Swapping side chains on a minibinder for LoaP

The target is the antiterminator LoaP, from the Bacillus subtilis group.

Target sequence: MSWYVLYVETGQEEIVKCLIKKYFADLTIEVIVPKRKIREKRQGKLYEVSRLLFPGYVFLNTYMNIDIYYGLKKIPRCFRLLNSYKYKTDYLVDDVSHNTTSVFCTIEQKEIAPILQLLQQNETIGFSQIYKEDSEITVISGPLKGLEGIIKKIDKRKNRAKIELNFMGVIKLVDVGVEVLTRDS

Starting minibinder: GSAIERLVEQLEDDGIRDVAFIFRRGNNDQRLHILVEILKPVLSKAKLRRLQSIMEDHPDRFDSYFKGATTLEEEREALLRLLQDVAEVVNQ

Predicted structure:
């Protein structure tokens, strides 16, 4: 089984996930819409909220084949399979040009592995507990444990860590939730 | 002629339509990612990072190329113009 990413209409990620599960109910398909918990201030109060990690994307873990590929194209608001873009080759001969059967591309392990570790077998990245003392950061527990190297900034006031993810060849900075502990606590 | 013309000529019909749909309905990240996927055979890593920077700073910079294109051939021509302009901008 391998991980793939679908481009979907922004705001329709959960609907597409439900449709995939319905349309392919008899197949081995794992479908997730990755999210992150953060705190946001609204009218002077802090609220825990879940935000999409990658708006417009749905993640699939499956044994991809041509039937699933074309079945996905029939799902409303599902645009395409990421990294499945293909060039024509000499596979098929036609009157105008050579055509090819495309090879399905998985997400590279170095890109998907940190994301899966952050999710900890959930769909939402939870809060991590950290100590910050001067310039030194120690992760005590939670999704960031073992991934300290992707932490670019801690916002102690907002209980956020800005982390760097490499996703489909593009570097992306996202906020995740942290609890910043002190030595006296 | 050019490397960009050969790229567009060799793209599958489904690919052309998907790019057009992404530029009409997609978000800025989706547009960037599909451009990076198409152009990585012909642009350096540094130029692709420059494209990312341009699109993050000016998310509407490339949003009009598929306006009015309704047939596959019109979408293919729009994609050609888009990719040529992207290549020109990142080479400056």
């Amino acid at each position: 089984m391998s991980w793939y990413v679908l481009y979907v209409e922004t705001g329709q990620e959960e609907i597409v996930k439900c449709l995939i599960k319905k349309y392919f109910a008899d197949l081995t398909i794992e479908v997730i819409v990755p999210k992150r918990k953060i705190r946001e201030k609204r009218q002077g109060k802090l609220y825990e909220v879940s935000r999409l990690l990658f708006p417009g994307y749905v993640f699939l873990n499956t044994y991809m084949n041509i039937d699933i590929y074309y079945g996905l194209k029939k799902i409303p608001r599902c645009f395409r399979l990421l990294n499945s873009y293909k060039y024509k080759t000499d596979y098929l001969v036609d009157d105008v040009s050579h055509n090819t059967t495309s090879v399905f591309c998985t997400i590279e392990q170095k890109e998907i592995a940190p994301i899966l570790q952050l999710l900890q077998q959930n769909e939402t990245i939870g809060f991590s507990q950290i100590y910050k003392e001067d310039s030194e950061i120690t992760v005590i527990s939670g999704p960031l444990k073992g991934l300290e190297g992707i932490i670019k900034k801690i916002d102690k006031r907002k209980n956020r860590a800005k982390i760097e993810l490499n996703f489909m060849g593009v570097i992306k900075l996202v906020d995740v939730g942290v609890e910043v502990l002190t030595r006296d606590s | 002629g050019s490397a960009i013309e050969r790229l567009v000529e060799q793209l599958e019909d489904d690919g052309i339509r998907d790019v057009a749909f992404i530029f009409r309905r997609g978000n800025n990240d989706q547009r960037l990612h599909i451009l990076v996927e198409i152009l990585k055979p012909v642009l350096s890593k540094a130029k692709l990072r420059r494209l990312q920077s341009i699109m993050e700073d000016h998310p509407d910079r490339f949003d009009s190329y598929f306006k009015g294109a309704t047939t596959l051939e019109e979408e293919r021509e729009a994609l050609l113009r888009l990719l040529q302009d992207v290549a020109e901008v990142v080479n400056q």

All the structures and binding outcomes here come from computation, and none has been measured.

1. What happens on changing the binder's glutamate 12 to proline and isoleucine 34 to proline? Prediction: The design ranks far lower than the start, which remains the running best. Glu12 lay in a loop against target Lys86 and Lys88, while Ile34, in helix 3, touched target Tyr7 and Arg80. The variant has no reliable placement. Proline lacks a backbone NH and may disrupt helix 3, though either swap could be responsible.

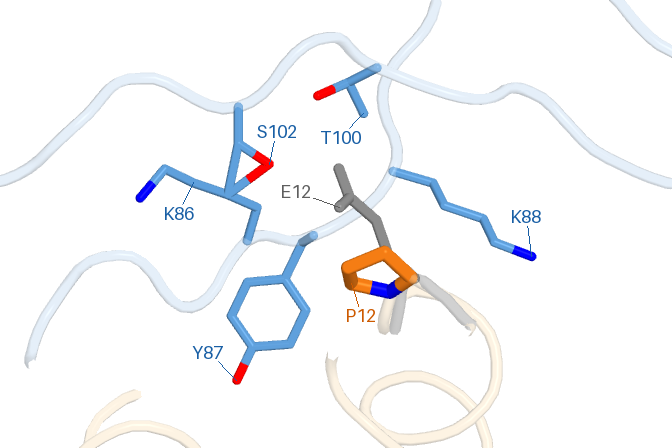
Glutamate 12 (gray) to proline (orange), overlaid on the earlier pose, with target residues including Lys86 and Lys88 in blue. Throughout, dashed lines are the polar contacts of just the one model drawn; the description keeps to bonds found in a majority of the models.

2. How about glutamate 12 to glutamine with histidine 33 to phenylalanine? Prediction: This pair ranks far lower and is dropped. Gln12 touches target residues Tyr85 through Lys88. In helix 3, Phe33 adds contact with target Met168 and Lys172 but cannot make histidine's hydrogen bond to target Tyr57. That bond may matter more than the extra contact, although binder Leu11 also loses target Tyr85.

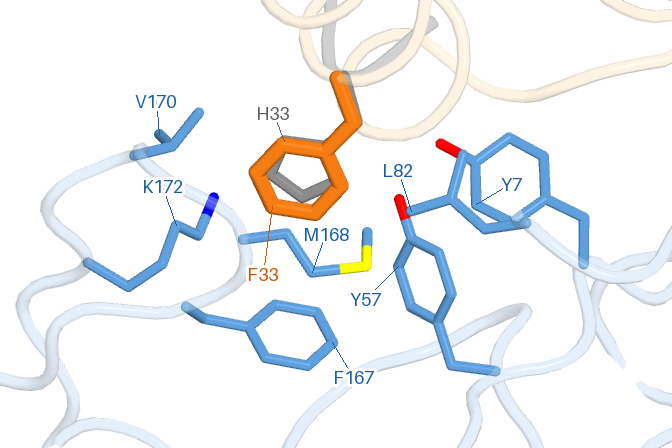
Histidine 33 to phenylalanine, among target Tyr57, Phe167, Met168 and Val170.

3. What comes of isoleucine 22 to leucine and isoleucine 34 to alanine? Prediction: The ranking is about the same, and neither swap is kept. Leu22, in helix 2, meets target Tyr7 and Phe79 just as isoleucine did. Ala34 only grazes target Tyr7 and no longer reaches Arg80, suggesting that bulk at position 34 is dispensable.

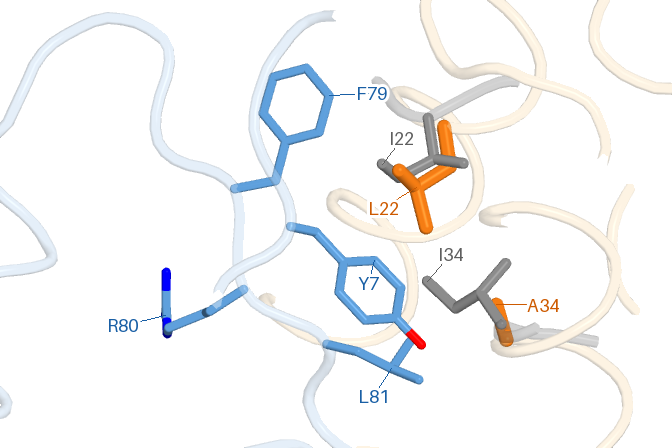
Isoleucine 22 to leucine and isoleucine 34 to alanine, beside target Tyr7, Phe79 and Arg80.

4. What does glutamate 12 to serine do? Prediction: It ranks about level with the start, which stays in place. Where glutamate rested against the target loop, Ser12 hydrogen bonds to its backbone at Tyr85 and Lys86. Binder Glu37 gains a salt bridge to target Lys86, but binder Leu11 and Ile38 lose target Tyr85. The gains and losses may cancel.

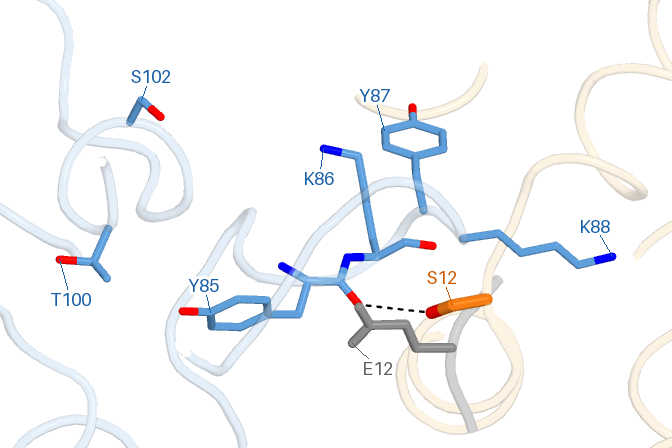
Glutamate 12 to serine, alongside target Tyr85 through Lys88.

5. How does arginine 25 to tryptophan fare? Prediction: The variant ranks far lower and is discarded. Arg25, in helix 2, lay against target Phe79, and with tryptophan no dependable complex emerges. An aromatic neighbour might seem to welcome another ring, but this spot may need arginine's flexibility or charge.

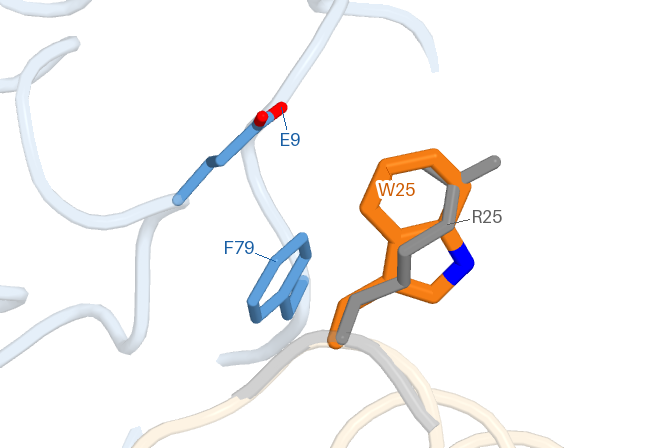
Arginine 25 to tryptophan, overlaid on the earlier pose near target Glu9 and Phe79.

6. What follows from aspartate 18 to isoleucine and glutamine 52 to arginine? Prediction: Together they rank far lower, so the start stands. Asp18, in helix 2, formed a salt bridge with target Arg80. Gln52, in helix 4, touched target Val170 and hydrogen bonded to the backbone of Ile171. The variant cannot be placed with confidence. Losing the charge pair is a plausible cause, but this step cannot separate the swaps.

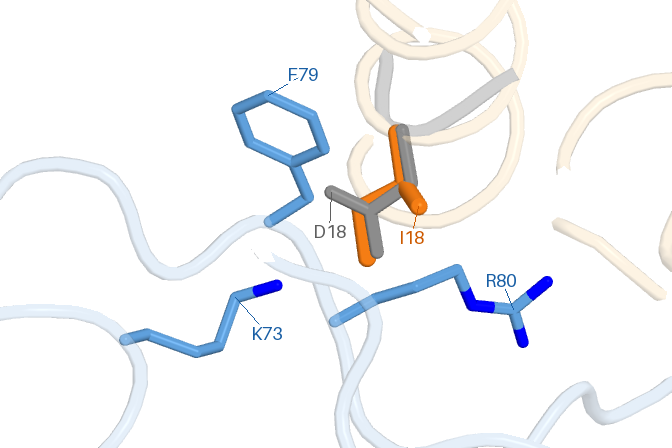
Aspartate 18 to isoleucine, overlaid on the earlier pose near target Lys73, Phe79 and Arg80.

7. What is the effect of changing the binder's glutamate 9 to lysine? Prediction: It ranks far lower and is left behind. Glu9, in helix 1, only brushed target Lys88, yet the variant's position becomes uncertain. So faint a contact explains little, though repulsion between the two lysines is possible.

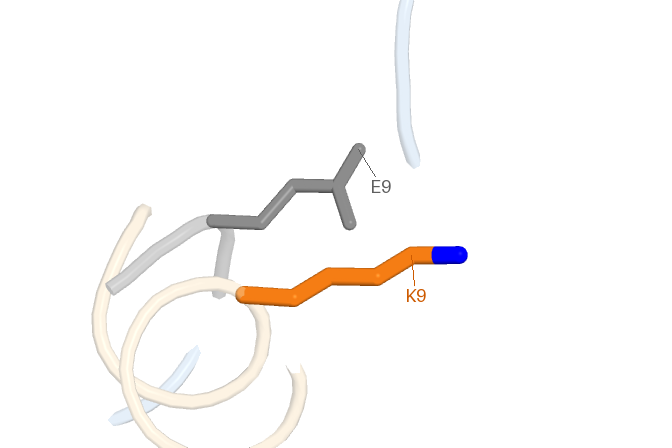
Binder glutamate 9 to lysine, overlaid on the earlier pose, with no target residue close enough to draw.

8. Where do glutamate 12 to serine and glutamine 30 to tryptophan lead? Prediction: The design ranks lower, and the start holds. Gln30, in helix 3, hydrogen bonded to the target backbone at Val8 and Gly56. Trp30 covers much the same patch without those bonds, and binder Asn27 loses its own to target Thr10 and Pro55. Ser12 here merely skims target Tyr85. Since serine alone was neutral, tryptophan probably does the damage by disturbing this polar network.

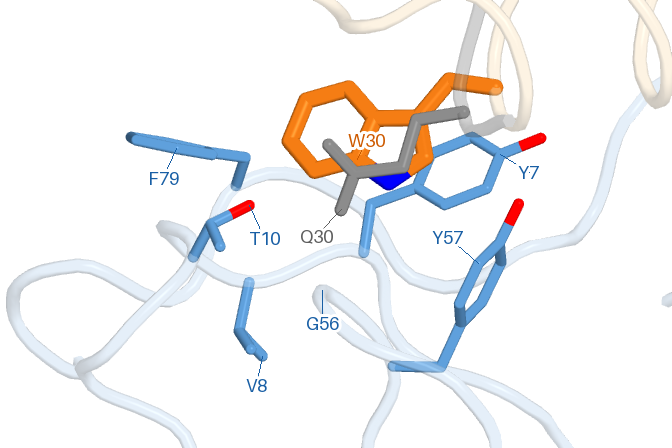
Glutamine 30 to tryptophan, with target Tyr7, Val8, Gly56 and Tyr57.

9. What about glutamine 10 to methionine with glutamate 12 to serine? Prediction: The pair ranks higher and becomes the running best. Met10, in helix 1, keeps the backbone hydrogen bond to target Lys88 and adds contact with the ring of Tyr87. Ser12 again bonds to the target loop's backbone, and binder Glu37 pairs with target Lys86. Given step 4, the gain seems to come from methionine, alone or in concert with serine.

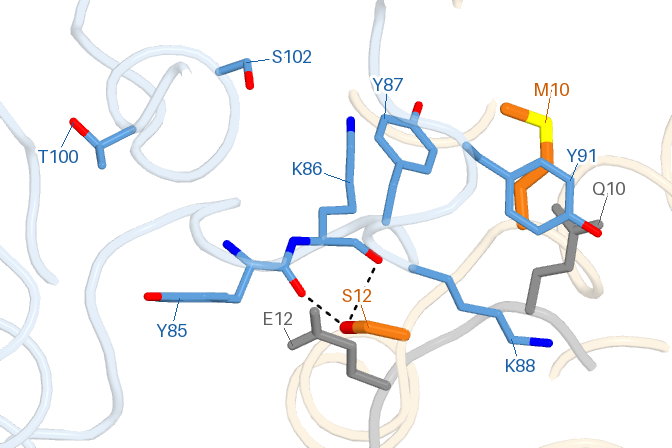
Glutamine 10 to methionine and glutamate 12 to serine, by target Tyr85 through Lys88 and Tyr91.

10. How do leucine 32 to lysine and isoleucine 34 to valine compare? Prediction: They rank lower than the running best and are not kept. In helix 3, Leu32 sat against target Val170, which Lys32 scarcely reaches. Val34 still touches target Tyr7 but loses a backbone hydrogen bond to it. Alanine was tolerated at 34 in step 3, so placing a charge beside a nonpolar valine is the likelier problem.

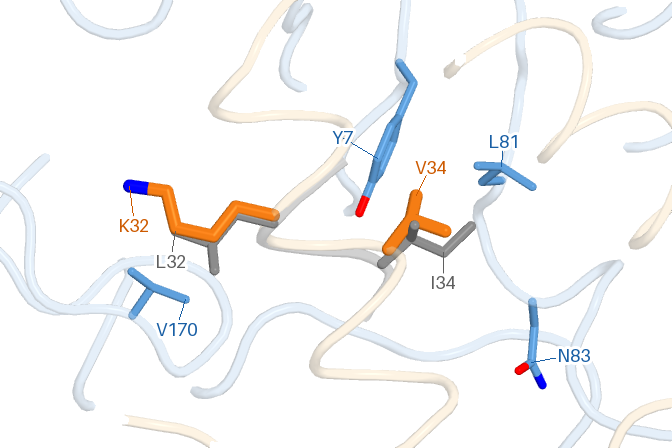
Leucine 32 to lysine and isoleucine 34 to valine, with target Tyr7, Asn83 and Val170.

11. What results from methionine 10 to serine and glycine 15 to tyrosine? Prediction: This design ranks higher, and both swaps carry forward. Ser10 gives up target Tyr87 but retains the backbone bond to Lys88, so methionine appears unnecessary here. In helix 2, Tyr15 leans on target Lys86, which glycine hardly reached, and binder His33 gains a hydrogen bond to target Lys172. A ring against lysine's long side chain may explain the gain, though neither swap is tested alone.

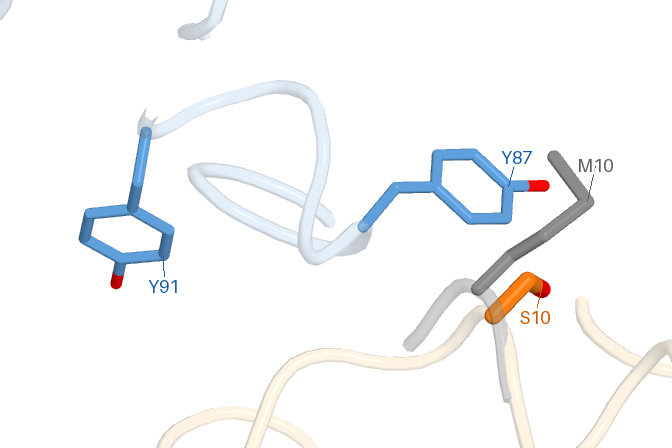
Methionine 10 to serine, near target Tyr87 and Tyr91.

12. What does phenylalanine 21 to glutamate bring? Prediction: Ranking higher, it becomes the running best. Glu21, in helix 2, touches target Phe79 as phenylalanine did. Binder Tyr15 and Ile22 now reach target Arg80, and binder His33 reaches target Tyr7, while binder Glu37 loses its salt bridge to target Lys86. The slimmer, acidic side chain may help the helix settle near a basic patch, but its own contacts do not explain the result.

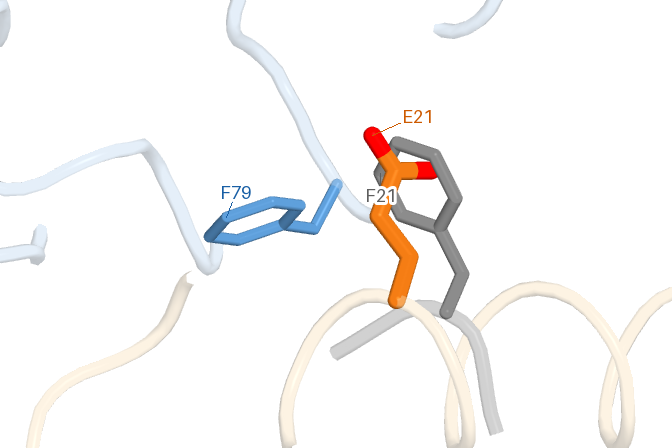
Phenylalanine 21 to glutamate, next to target Phe79.

13. How does aspartate 18 to asparagine turn out? Prediction: It ranks far lower, so aspartate stays. In the running best, Asp18 forms salt bridges with both target Lys73 and Arg80. Asparagine has nearly the same shape without the charge, and the variant finds no convincing pose. This single swap strongly suggests that the negative charge is what counts.

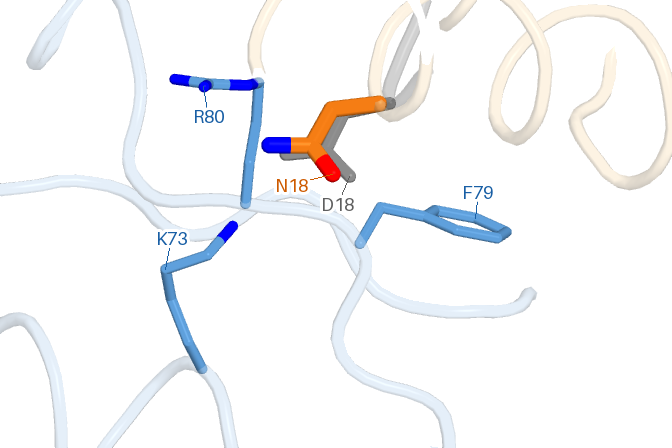
Aspartate 18 to asparagine, overlaid on the earlier pose beside target Lys73, Phe79 and Arg80.

14. What happens with aspartate 18 to glycine and glutamine 52 to valine? Prediction: The combination ranks far lower and is set aside. Neither new residue keeps a consistent contact, so the salt bridges to target Lys73 and Arg80 disappear, along with the hydrogen bond to target Ile171. The binder shifts, and its Arg25 loses a salt bridge to target Glu9. Removing Asp18 could be enough, leaving valine's share unclear.

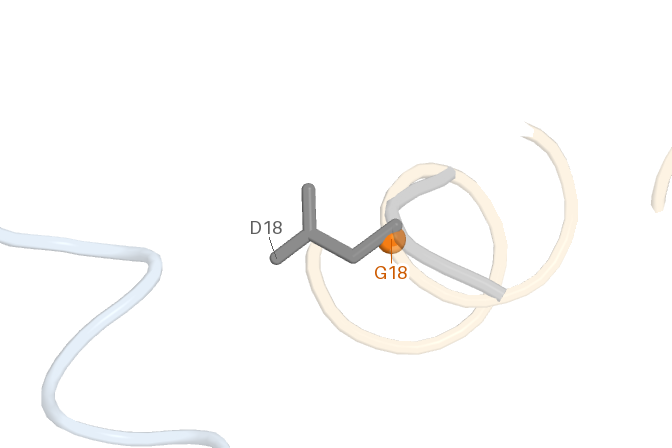
Aspartate 18 to glycine, with the old binder overlaid on the new pose and no target residue close enough to draw.

15. What of serine 10 to alanine with aspartate 14 to glutamate? Prediction: The ranking hardly moves, and the running best is unchanged. Ala10 keeps the backbone bond to target Lys88 and picks up Tyr87. In helix 2, Asp14 had only glancing contacts, whereas the longer Glu14 forms a salt bridge with target Lys73 and hydrogen bonds to Tyr69 and Tyr91. Binder Val36 loses target Val170, but the contacts do not clearly explain why the additions bring nothing.

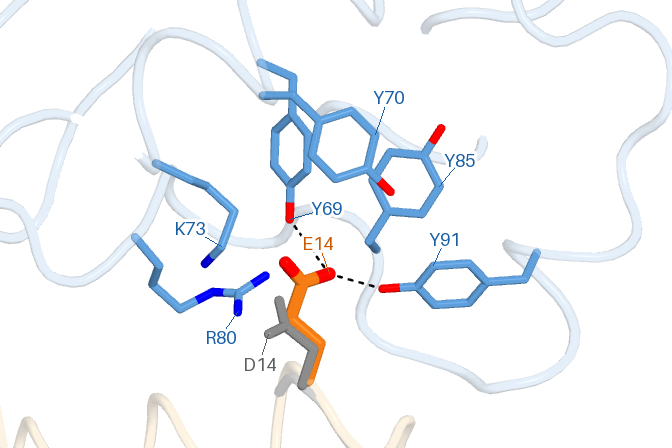
Aspartate 14 to glutamate, among target Tyr69, Lys73, Arg80 and Tyr91.

16. How do isoleucine 16 to valine and isoleucine 22 to leucine fare? Prediction: These swaps rank lower and are dropped. Position 16, in helix 2, makes no lasting target contact with either residue. Leu22 keeps target Tyr7 and Phe79 but loses Arg80, and binder Glu37 loses hydrogen bonds to target Tyr7 and Asn83. Leucine was tolerated in step 3, so the cause may be valine altering the binder's internal packing, or leucine suiting this later design less well.

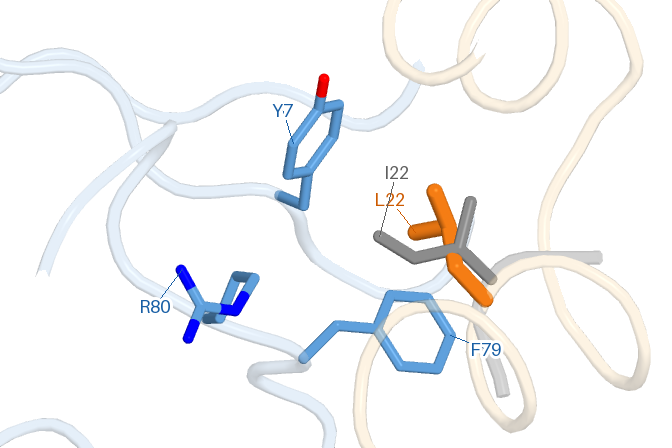
Isoleucine 22 to leucine, with target Tyr7, Phe79 and Arg80.

The best design overall comes from step 12. It ranks far higher than the start, with a confidently predicted interface, and carries four swaps: glutamine 10 to serine, glutamate 12 to serine, glycine 15 to tyrosine and phenylalanine 21 to glutamate.

Final minibinder: GSAIERLVESLSDDYIRDVAEIFRRGNNDQRLHILVEILKPVLSKAKLRRLQSIMEDHPDRFDSYFKGATTLEEEREALLRLLQDVAEVVNQ

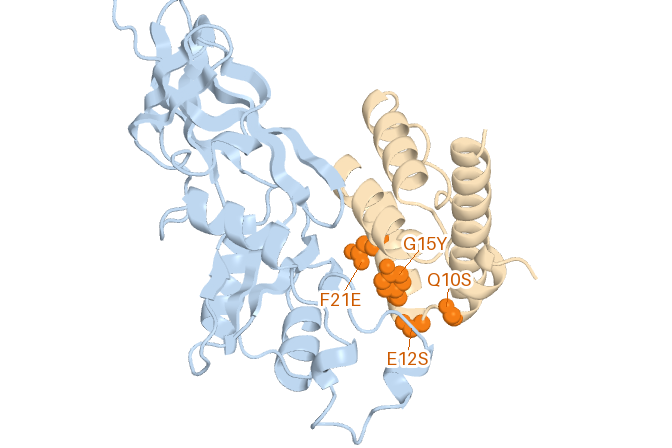
The final complex, with LoaP pale blue, the binder pale orange and the side chains that differ from the start as orange spheres.

What does LoaP want from a binder? The predictions most clearly favor a negative charge at binder position 18, facing target Lys73 and Arg80. They also favor keeping binder Glu9 near target Lys88, and binder Arg25 against target Phe79 and Glu9. At position 21, glutamate is preferred to phenylalanine.

With less certainty, because the swaps came in pairs, the predictions favor hydrogen bonding side chains at binder Gln30 and His33 for the target patch around Val8, Gly56 and Tyr57, and a nonpolar Leu32 against target Val170. Along the target loop from Tyr85 to Lys88, the favored arrangement has binder Ser10 and Ser12 bonding to the backbone and Tyr15 resting on target Lys86. Binder position 34 appears to tolerate a smaller side chain.

The changes to avoid, by these predictions, are neutralizing binder Asp18, reversing the charge at binder Glu9 and putting tryptophan at 25 or 30, and probably proline within helix 3. Extra contacts alone do not promise better predicted binding, especially when they cost an existing hydrogen bond.